# Substitutions in a minibinder against a bacterial DUF488 domain-containing protein

The starting design was an 88-residue helical minibinder, modelled against a bacterial DUF488 domain-containing protein with its third and fourth helices supplying most of the interface.

Target sequence: MKIKLKRIYETFSPTDGYRVLVDRLWPRGISKENAHIEEWNKELAPSNELRKWFHHDPKLWKVFSEKYETELKEKGSGKEFLDRNKKQNLITLVYAAKDELHCHPLILKKYLENLILNDKIS

Starting binder: VIELMEKAGDESLDEAIREGLKILKEASPEEKDEFLDELSDFVQEELEGYEEPEAAFKQFETRMEGASEPTYLIELVNFYRREKRKLQ

Predicted starting complex, target first:
């Protein structure tokens, strides 16, 4: 299983595989037809409280990353998602954020990749 | 954006629309984009947890395909007022 990141505003490709929207809120200006998503999984997104606290401030990125990983672990949403999608060869995490260096999908991708690795070892 | 949407939800729909259109008229293209993103986020946050309004919002975005920025604003404020009234 391979995991990729792509902004929802980038051109859709048939080679994107299983497209999962990982934002809590629906992206502005995206119709249902143009989203081309297989799944909208809000449980993989940061909580509203954490998202508002972060408000995309790069100064908060390190603390945000730690808090978000803790949320994912406590909810078990990453494992639940991977268990449902074991058949997928490629998953593309789709998101709206403009800051490609300080966006939650970077953390989510690494978290899911670690879960995949740990499952293969154990 | 909070003050504008409070007016739309309470009593002064026309005033909220008028204020929003003024903001769009005076804004740069980047500022317009940020303003509309903030409005969309606010509306969705206020309706979060209510299954029917969330489904309605996706239909709203589908209907707004190709809409001008002023049209999107007017329709979003109207959408918010209608959905908020259903919750009361």
């Amino acid at each position: 299983m391979k995991i990729k990141l792509k902004r929802i505003y980038e051109t859709f490709s048939p080679t994107d595989g299983y497209r999962v929207l990982v934002d809590r809120l629906w992206p502005r200006g995206i119709s249902k037809e143009n989203a081309h998503i297989e799944e909208w999984n809000k449980e993989l997104a940061p909580s509203n409280e954490l998202r508002k606290w972060f408000h995309h401030d790069p100064k908060l990125w390190k603390v945000f990353s730690e808090k978000y990983e803790t949320e994912l672990k406590e909810k078990g949403s990453g494992k639940e998602f991977l268990d449902r999608n074991k058949k997928q060869n490629l998953i593309t995490l789709v998101y709206a954020a403009k800051d490609e260096l300080h966006c939650h999908p970077l953390i989510l991708k690494k978290y899911l990749e670690n879960l995949i690795l740990n499952d293969k070892i154990s | 954006v909070i003050e504008l949407m409070e007016k739309a939800g309470d009593e002064s729909l026309d005033e909220a629309i008028r204020e929003g259109l003024k903001i769009l008229k005076e804004a740069s293209p980047e500022e317009k984009d940020e303003f509309l993103d903030e409005l969309s986020d606010f509306v969705q946050e206020e309706l979060e947890g209510y299954e029917e309004p969330e489904a309605a919002f996706k239909q709203f975005e589908t209907r707004m395909e190709g809409a001008s920025e002023p049209t999107y604003l007017i329709e979003l404020v109207n959408f918010y007022r209608r959905e908020k009234r259903k919750l009361q």

Binder helix 3 lay along the target loop carrying L25, W26 and R28, and formed salt bridges to target R28, R51, K52 and K98. Helix 4 met the same loop and also reached target W40 and K42. Every structure and binding outcome here came from computation, and nothing was measured.

## 1. S40A+E61D

Binder S40, in helix 3, rested against target R28, while E61, in helix 4, lay against target W26 and R28 and hydrogen-bonded to the G29 backbone. Predicted affinity fell relative to the starting design, which remained the baseline. The mutant could not be placed reliably on the target. Losing a hydroxyl, shortening the acid, or both could have been responsible.

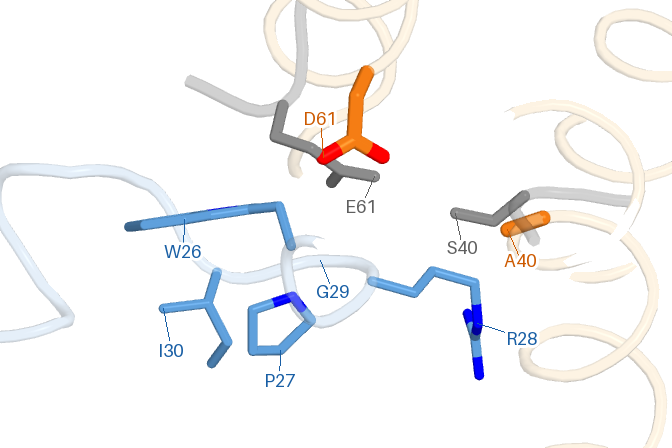
Binder S40A+E61D beside target W26 through I30, with old side chains in gray, new ones in orange and target residues in blue. Only one of the repeated predictions is pictured each time, with dashes for its possible hydrogen bonds; some don't hold up in repeat predictions, and the text doesn't count them.

## 2. E45Y+E61Q

Binder E45, in helix 3, touched target L25 and formed salt bridges with R51 and K52, while binder E61 held the target loop at G29. Predicted affinity fell sharply, and no dependable binding arrangement emerged. Removing two negative charges probably suited this basic surface poorly, though their shares could not be separated.

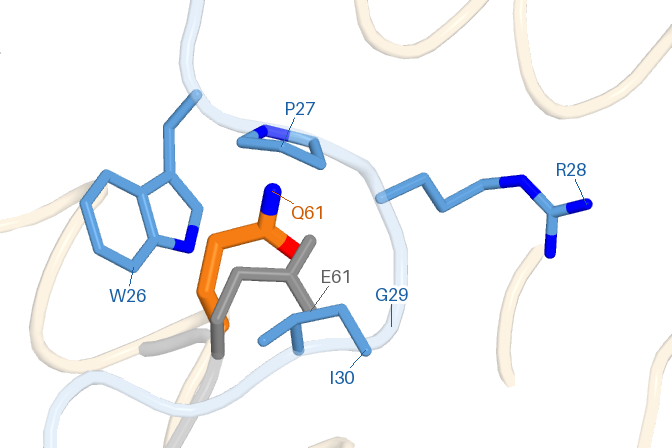
Binder E61Q beside target W26 through I30.

## 3. S40N

This substitution changed only the binder serine next to target R28. Predicted affinity fell. The asparagine still touched R28, but binder E48 lost its packing on target R24 and its hydrogen bond to target N48, and binder E54 lost its salt bridge to target K42. The larger side chain may have shifted the binder enough to loosen these contacts.

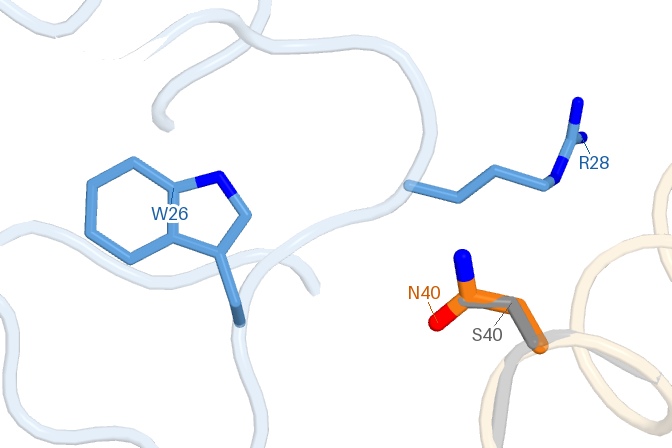
Binder S40N with target W26 and R28.

## 4. D33G+E48A

Binder D33, in helix 3, formed salt bridges with target R28 and K98, plus a backbone hydrogen bond with R28. Binder E48, in a loop, paired with target R24 and hydrogen-bonded to target N48. The result was a large fall in predicted affinity, with no trustworthy pose. Neither replacement could form a salt bridge, and glycine may also have destabilized the helix.

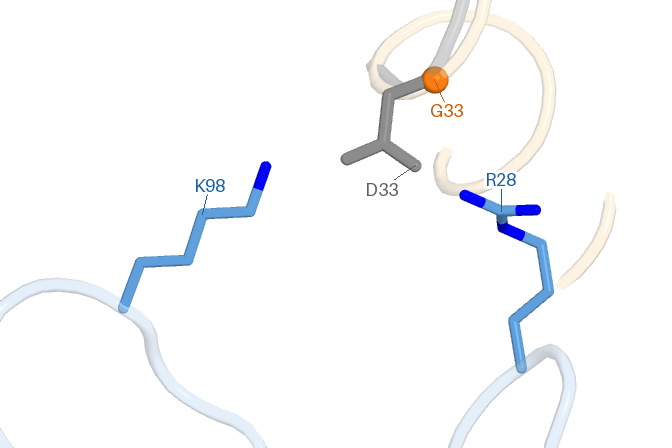
Binder D33G with target R28 and K98, the mutant overlaid on the baseline pose.

## 5. L36D

Binder L36, in helix 3, lay against target R28. With aspartate there, predicted affinity fell steeply and the binder's placement became uncertain. An acid beside arginine can look attractive, but binder D33 and D37 already paired with that charge. Leucine probably supplied nonpolar packing that a third carboxylate could not.

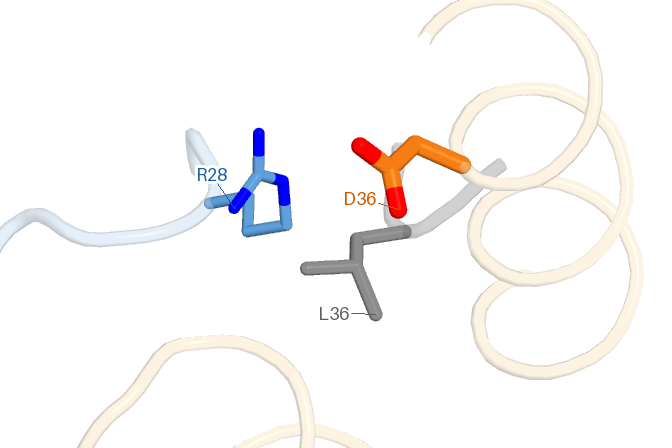
Binder L36D beside target R28, with the mutant superimposed on the baseline pose.

## 6. K58Q

Binder K58, in helix 4, leaned on target W26 and W40. Predicted affinity rose, and this mutant became the baseline. Glutamine kept only the W26 contact, and binder T62 lost its hydrogen bond to the target K32 backbone, so the contacts did not explain the gain. Removing a positive charge near a basic target surface was a plausible cause.

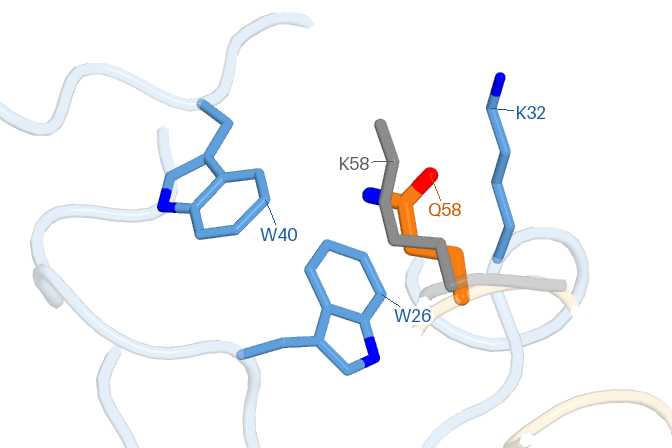
Binder K58Q with target W26, K32 and W40.

## 7. Q58R

The binder's new Q58 touched target W26. Exchanging it for arginine made predicted affinity fall, so glutamine stayed. Arginine reached both target W26 and W40, and binder T62 gained contact with target S31, while binder E54 lost contact with W40. Like lysine, it reached both tryptophans yet fared worse, again suggesting a penalty for positive charge.

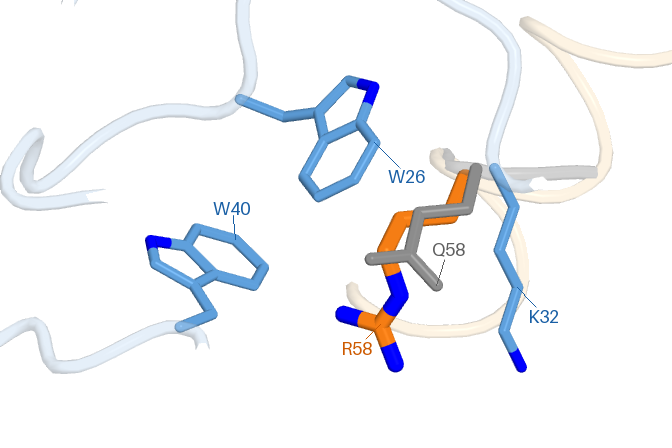
Binder Q58R with target W26, K32 and W40.

## 8. Q44K+Y72W

Binder Q44, in helix 3, sat against target L25 and W26 and hydrogen-bonded to the W26 backbone. Binder Y72, in helix 5, flanked target R28. Predicted affinity fell a long way. Both replacements kept those contacts, but binder E54, F57 and E61 lost their packing on target W40, W26 and R28, respectively. Added charge, added bulk or both may have displaced helix 4.

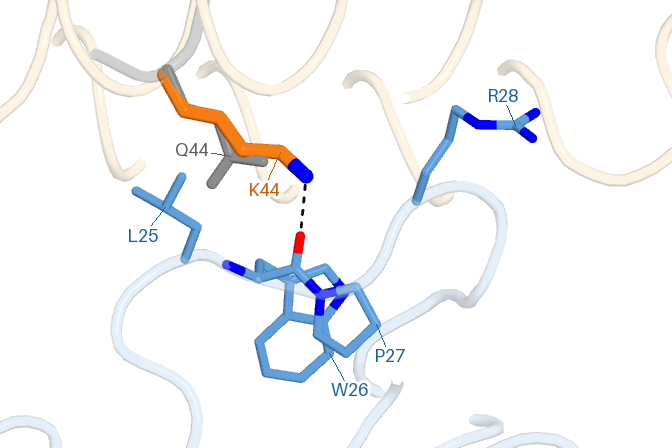
Binder Q44K with target L25 through R28.

## 9. E45Y

In the baseline, binder E45 touched target L25 and paired with R51 and K52. Predicted affinity fell with tyrosine in its place. The ring settled against target N48 and K52, but that packing apparently did not repay the lost salt bridges.

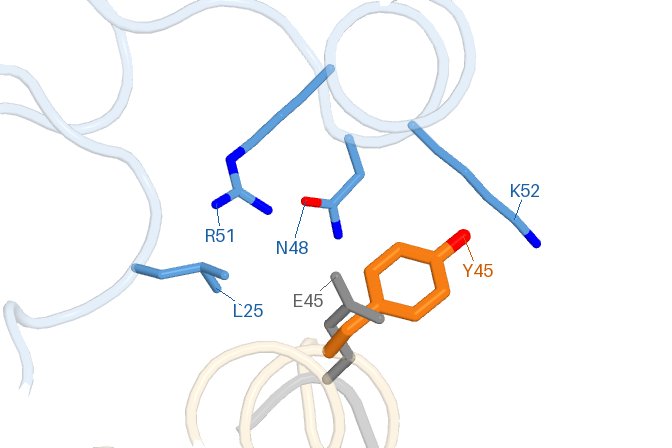
Binder E45Y among target L25, N48, R51 and K52.

## 10. E38A+F57L

Binder E38, in helix 3, only grazed target H55, while F57, in helix 4, rested on target W26. Predicted affinity was essentially unchanged, and neither substitution was kept. Alanine made no lasting contact, leucine still met W26, and binder Q58 picked up target K32. An aromatic ring therefore seemed unnecessary at position 57.

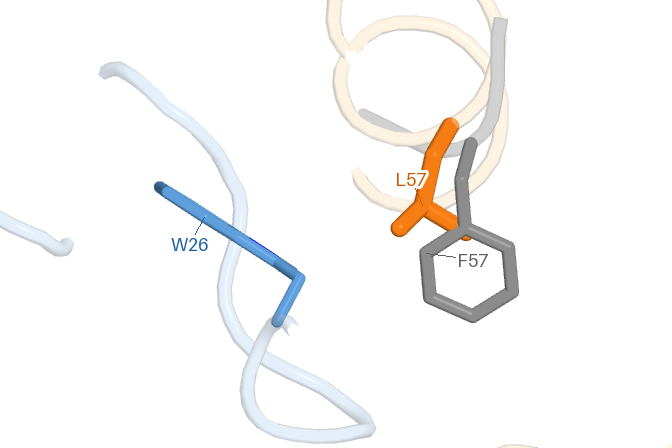
Binder F57L beside target W26.

## 11. E61D

Binder E61 combined packing on target W26 and R28 with a hydrogen bond to the G29 backbone. Shortening it by one carbon brought a fall in predicted affinity. Aspartate bonded to the backbone of target G29 and I30 but gave up the packing, and binder E54 and F57 came off target W40 and W26. Reaching the loop with a shorter arm probably pulled helix 4 out of position.

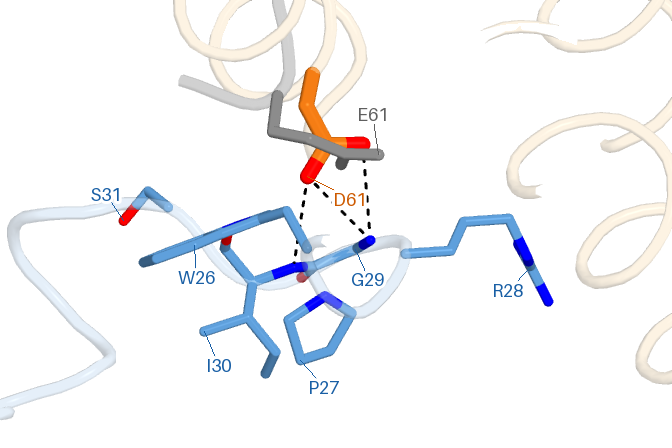
Binder E61D along target W26 through S31.

## 12. S40Y

Here a large aromatic replaced the small binder serine beside target R28. Predicted affinity fell. Tyrosine touched target W26, P27 and R28 and bonded to the W26 backbone, but binder E48, E54 and F57 lost their links to target N48, K42 and W26, respectively. As with asparagine, extra bulk seemed to disturb the wider interface.

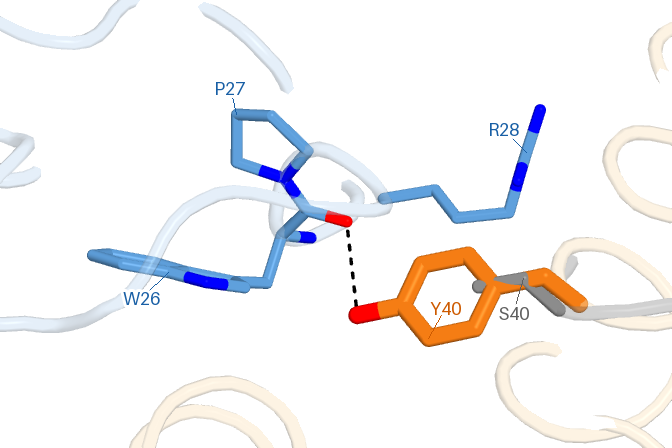
Binder S40Y with target W26, P27 and R28.

## 13. G9T+Q58V

Binder G9 sat in a loop with no persistent target contact, and Q58 touched target W26. Predicted affinity rose, and both substitutions entered the baseline. Valine nestled against target W26, K32 and W40. Binder T62 regained target S31 and its bond to the K32 backbone, although binder E54 left W40.

A compact, uncharged hydrophobe plausibly suited the tryptophans. Binder T9 stayed off the interface, but a contribution from it could not be excluded.

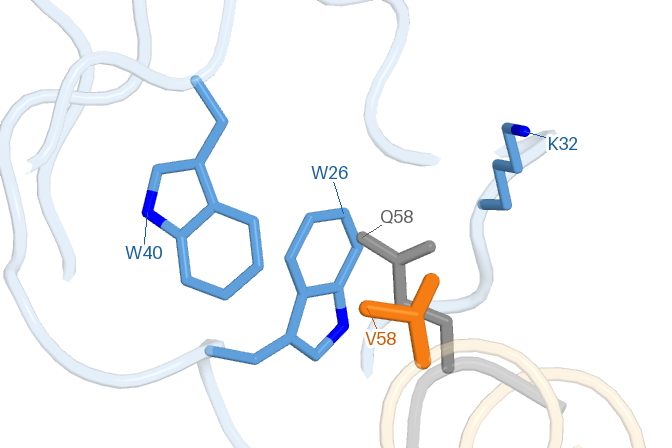
Binder Q58V with target W26, K32 and W40.

## 14. L36G+D41S

In binder helix 3, L36 supported target R28 and D41 lay against target L25. Predicted affinity fell heavily. The smaller residues only brushed those partners, and binder E48 lost its packing on target R24. Thinner packing, a lost negative charge and a more flexible helix could all have contributed.

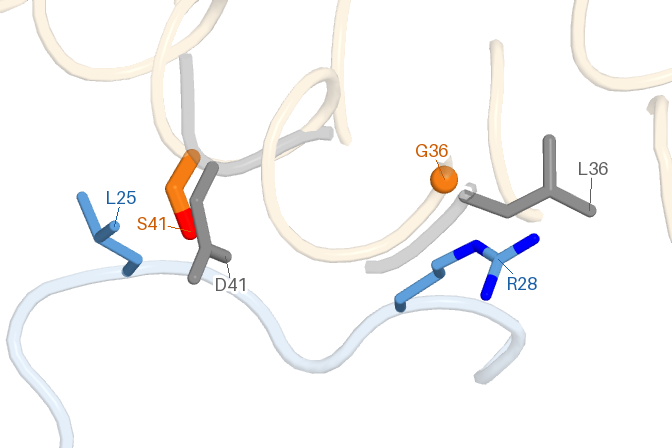
Binder L36G+D41S with target L25 and R28.

## 15. E34D

Binder E34, in helix 3, had no stable partner on the target. Predicted affinity held about level, and the baseline was retained. Aspartate did form a salt bridge with target K98, but that lysine already paired with binder D33, which may explain why another acid added little.

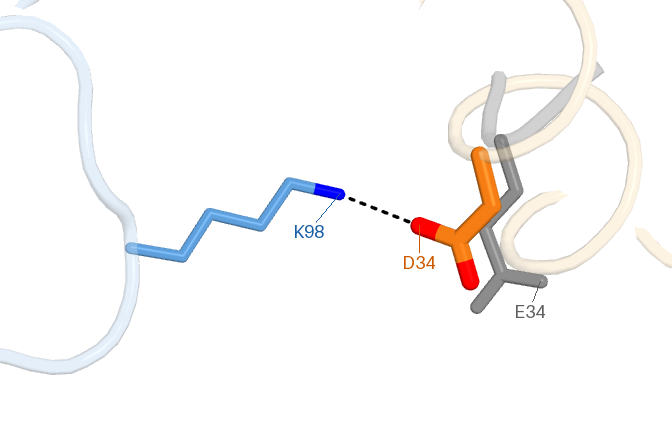
Binder E34D beside target K98.

## 16. T62S

Binder T62, in helix 4, touched target S31 and hydrogen-bonded to the K32 backbone. There was no clear change in predicted affinity, so threonine stayed. Serine preserved both interactions, suggesting that the methyl group was dispensable.

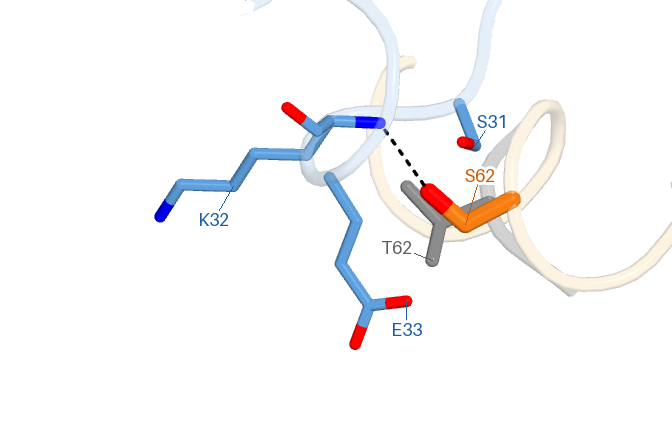
Binder T62S with target S31, K32 and E33.

## 17. V58K+T62S

Binder V58 contacted target W26, K32 and W40, and T62 engaged target S31 and K32. Predicted affinity fell sharply. Lysine kept the tryptophans but lost K32, while serine kept its backbone bond but lost S31. Since T62S alone had been neutral, the lysine was the likelier cause, perhaps through repulsion from target K32, although the two changes may have compounded.

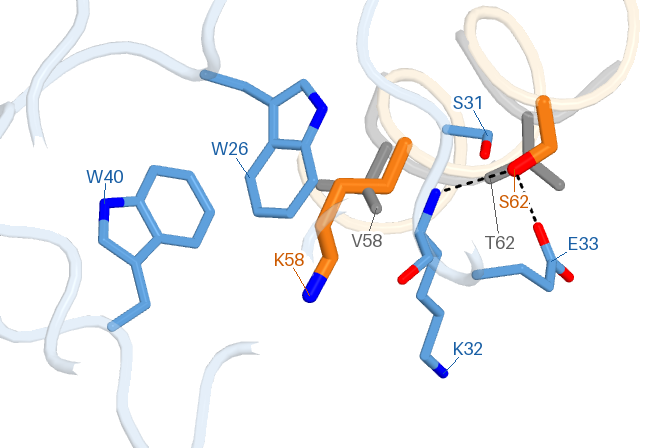
Binder V58K+T62S with target W26, S31, K32, E33 and W40.

## 18. P53I

Binder P53, early in helix 4, made no regular contact with the target. Predicted affinity rose, and the substitution was kept. Isoleucine had no steady contact either, but neighbouring E54 regained target W40, while binder E48 lost its packing on target R24. The effect was presumably indirect, perhaps a change in how the start of the helix sat.

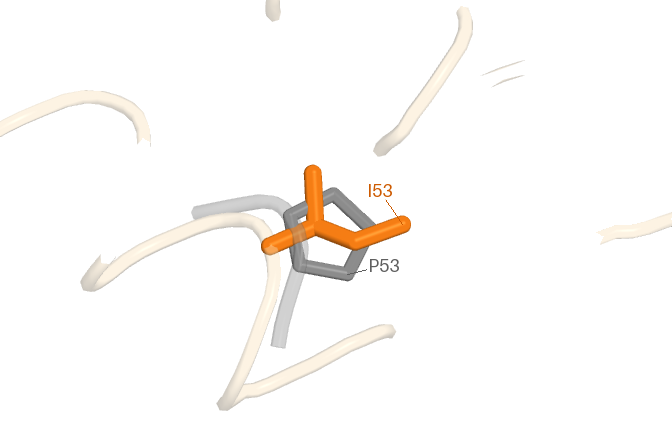
Binder P53I, with no target residue near enough to be drawn.

## The final design and what the target wants

The best design carried G9T+P53I+K58V relative to the start. Its predicted affinity was far higher, and its interface was modelled with confidence.

Final binder: VIELMEKATDESLDEAIREGLKILKEASPEEKDEFLDELSDFVQEELEGYEEIEAAFVQFETRMEGASEPTYLIELVNFYRREKRKLQ

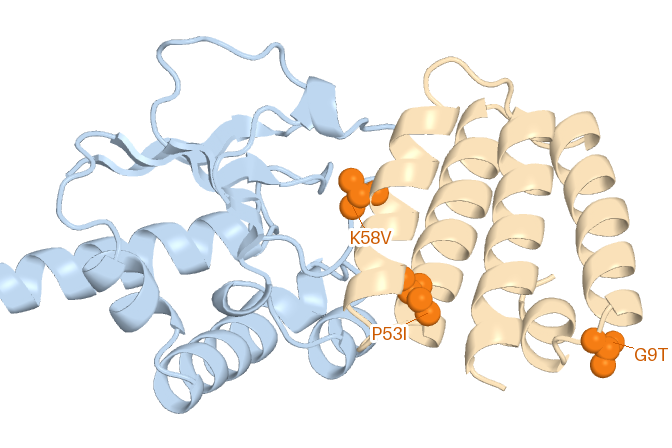
The whole final complex, with the target in pale blue, the binder in pale orange and the side chains changed from the start as orange spheres.

The predictions favored an acidic binder face around the target's W26 and R28 loop. Target R28 was held by binder D33 and D37, with packing from L36, S40, E61 and Y72. Leucine was preferred at binder position 36, a small serine at 40 and a full-length glutamate at 61, while Q44 bonded to the loop backbone. Further out, binder D41 and E45 paired with target R51, E45 also with K52, E48 with R24, and E54 with K42.

Near the target tryptophans, the predictions favored an uncharged residue at binder position 58, with valine in the best design. Position 57 tolerated leucine, position 62 accepted either small hydroxyl side chain, and isoleucine outranked proline at 53. The changes to avoid, on these predictions, were positive charge at 58, bulk at 40, an acid at 36, a shorter acid at 61, and removal of the carboxylates that paired with the target's basic residues.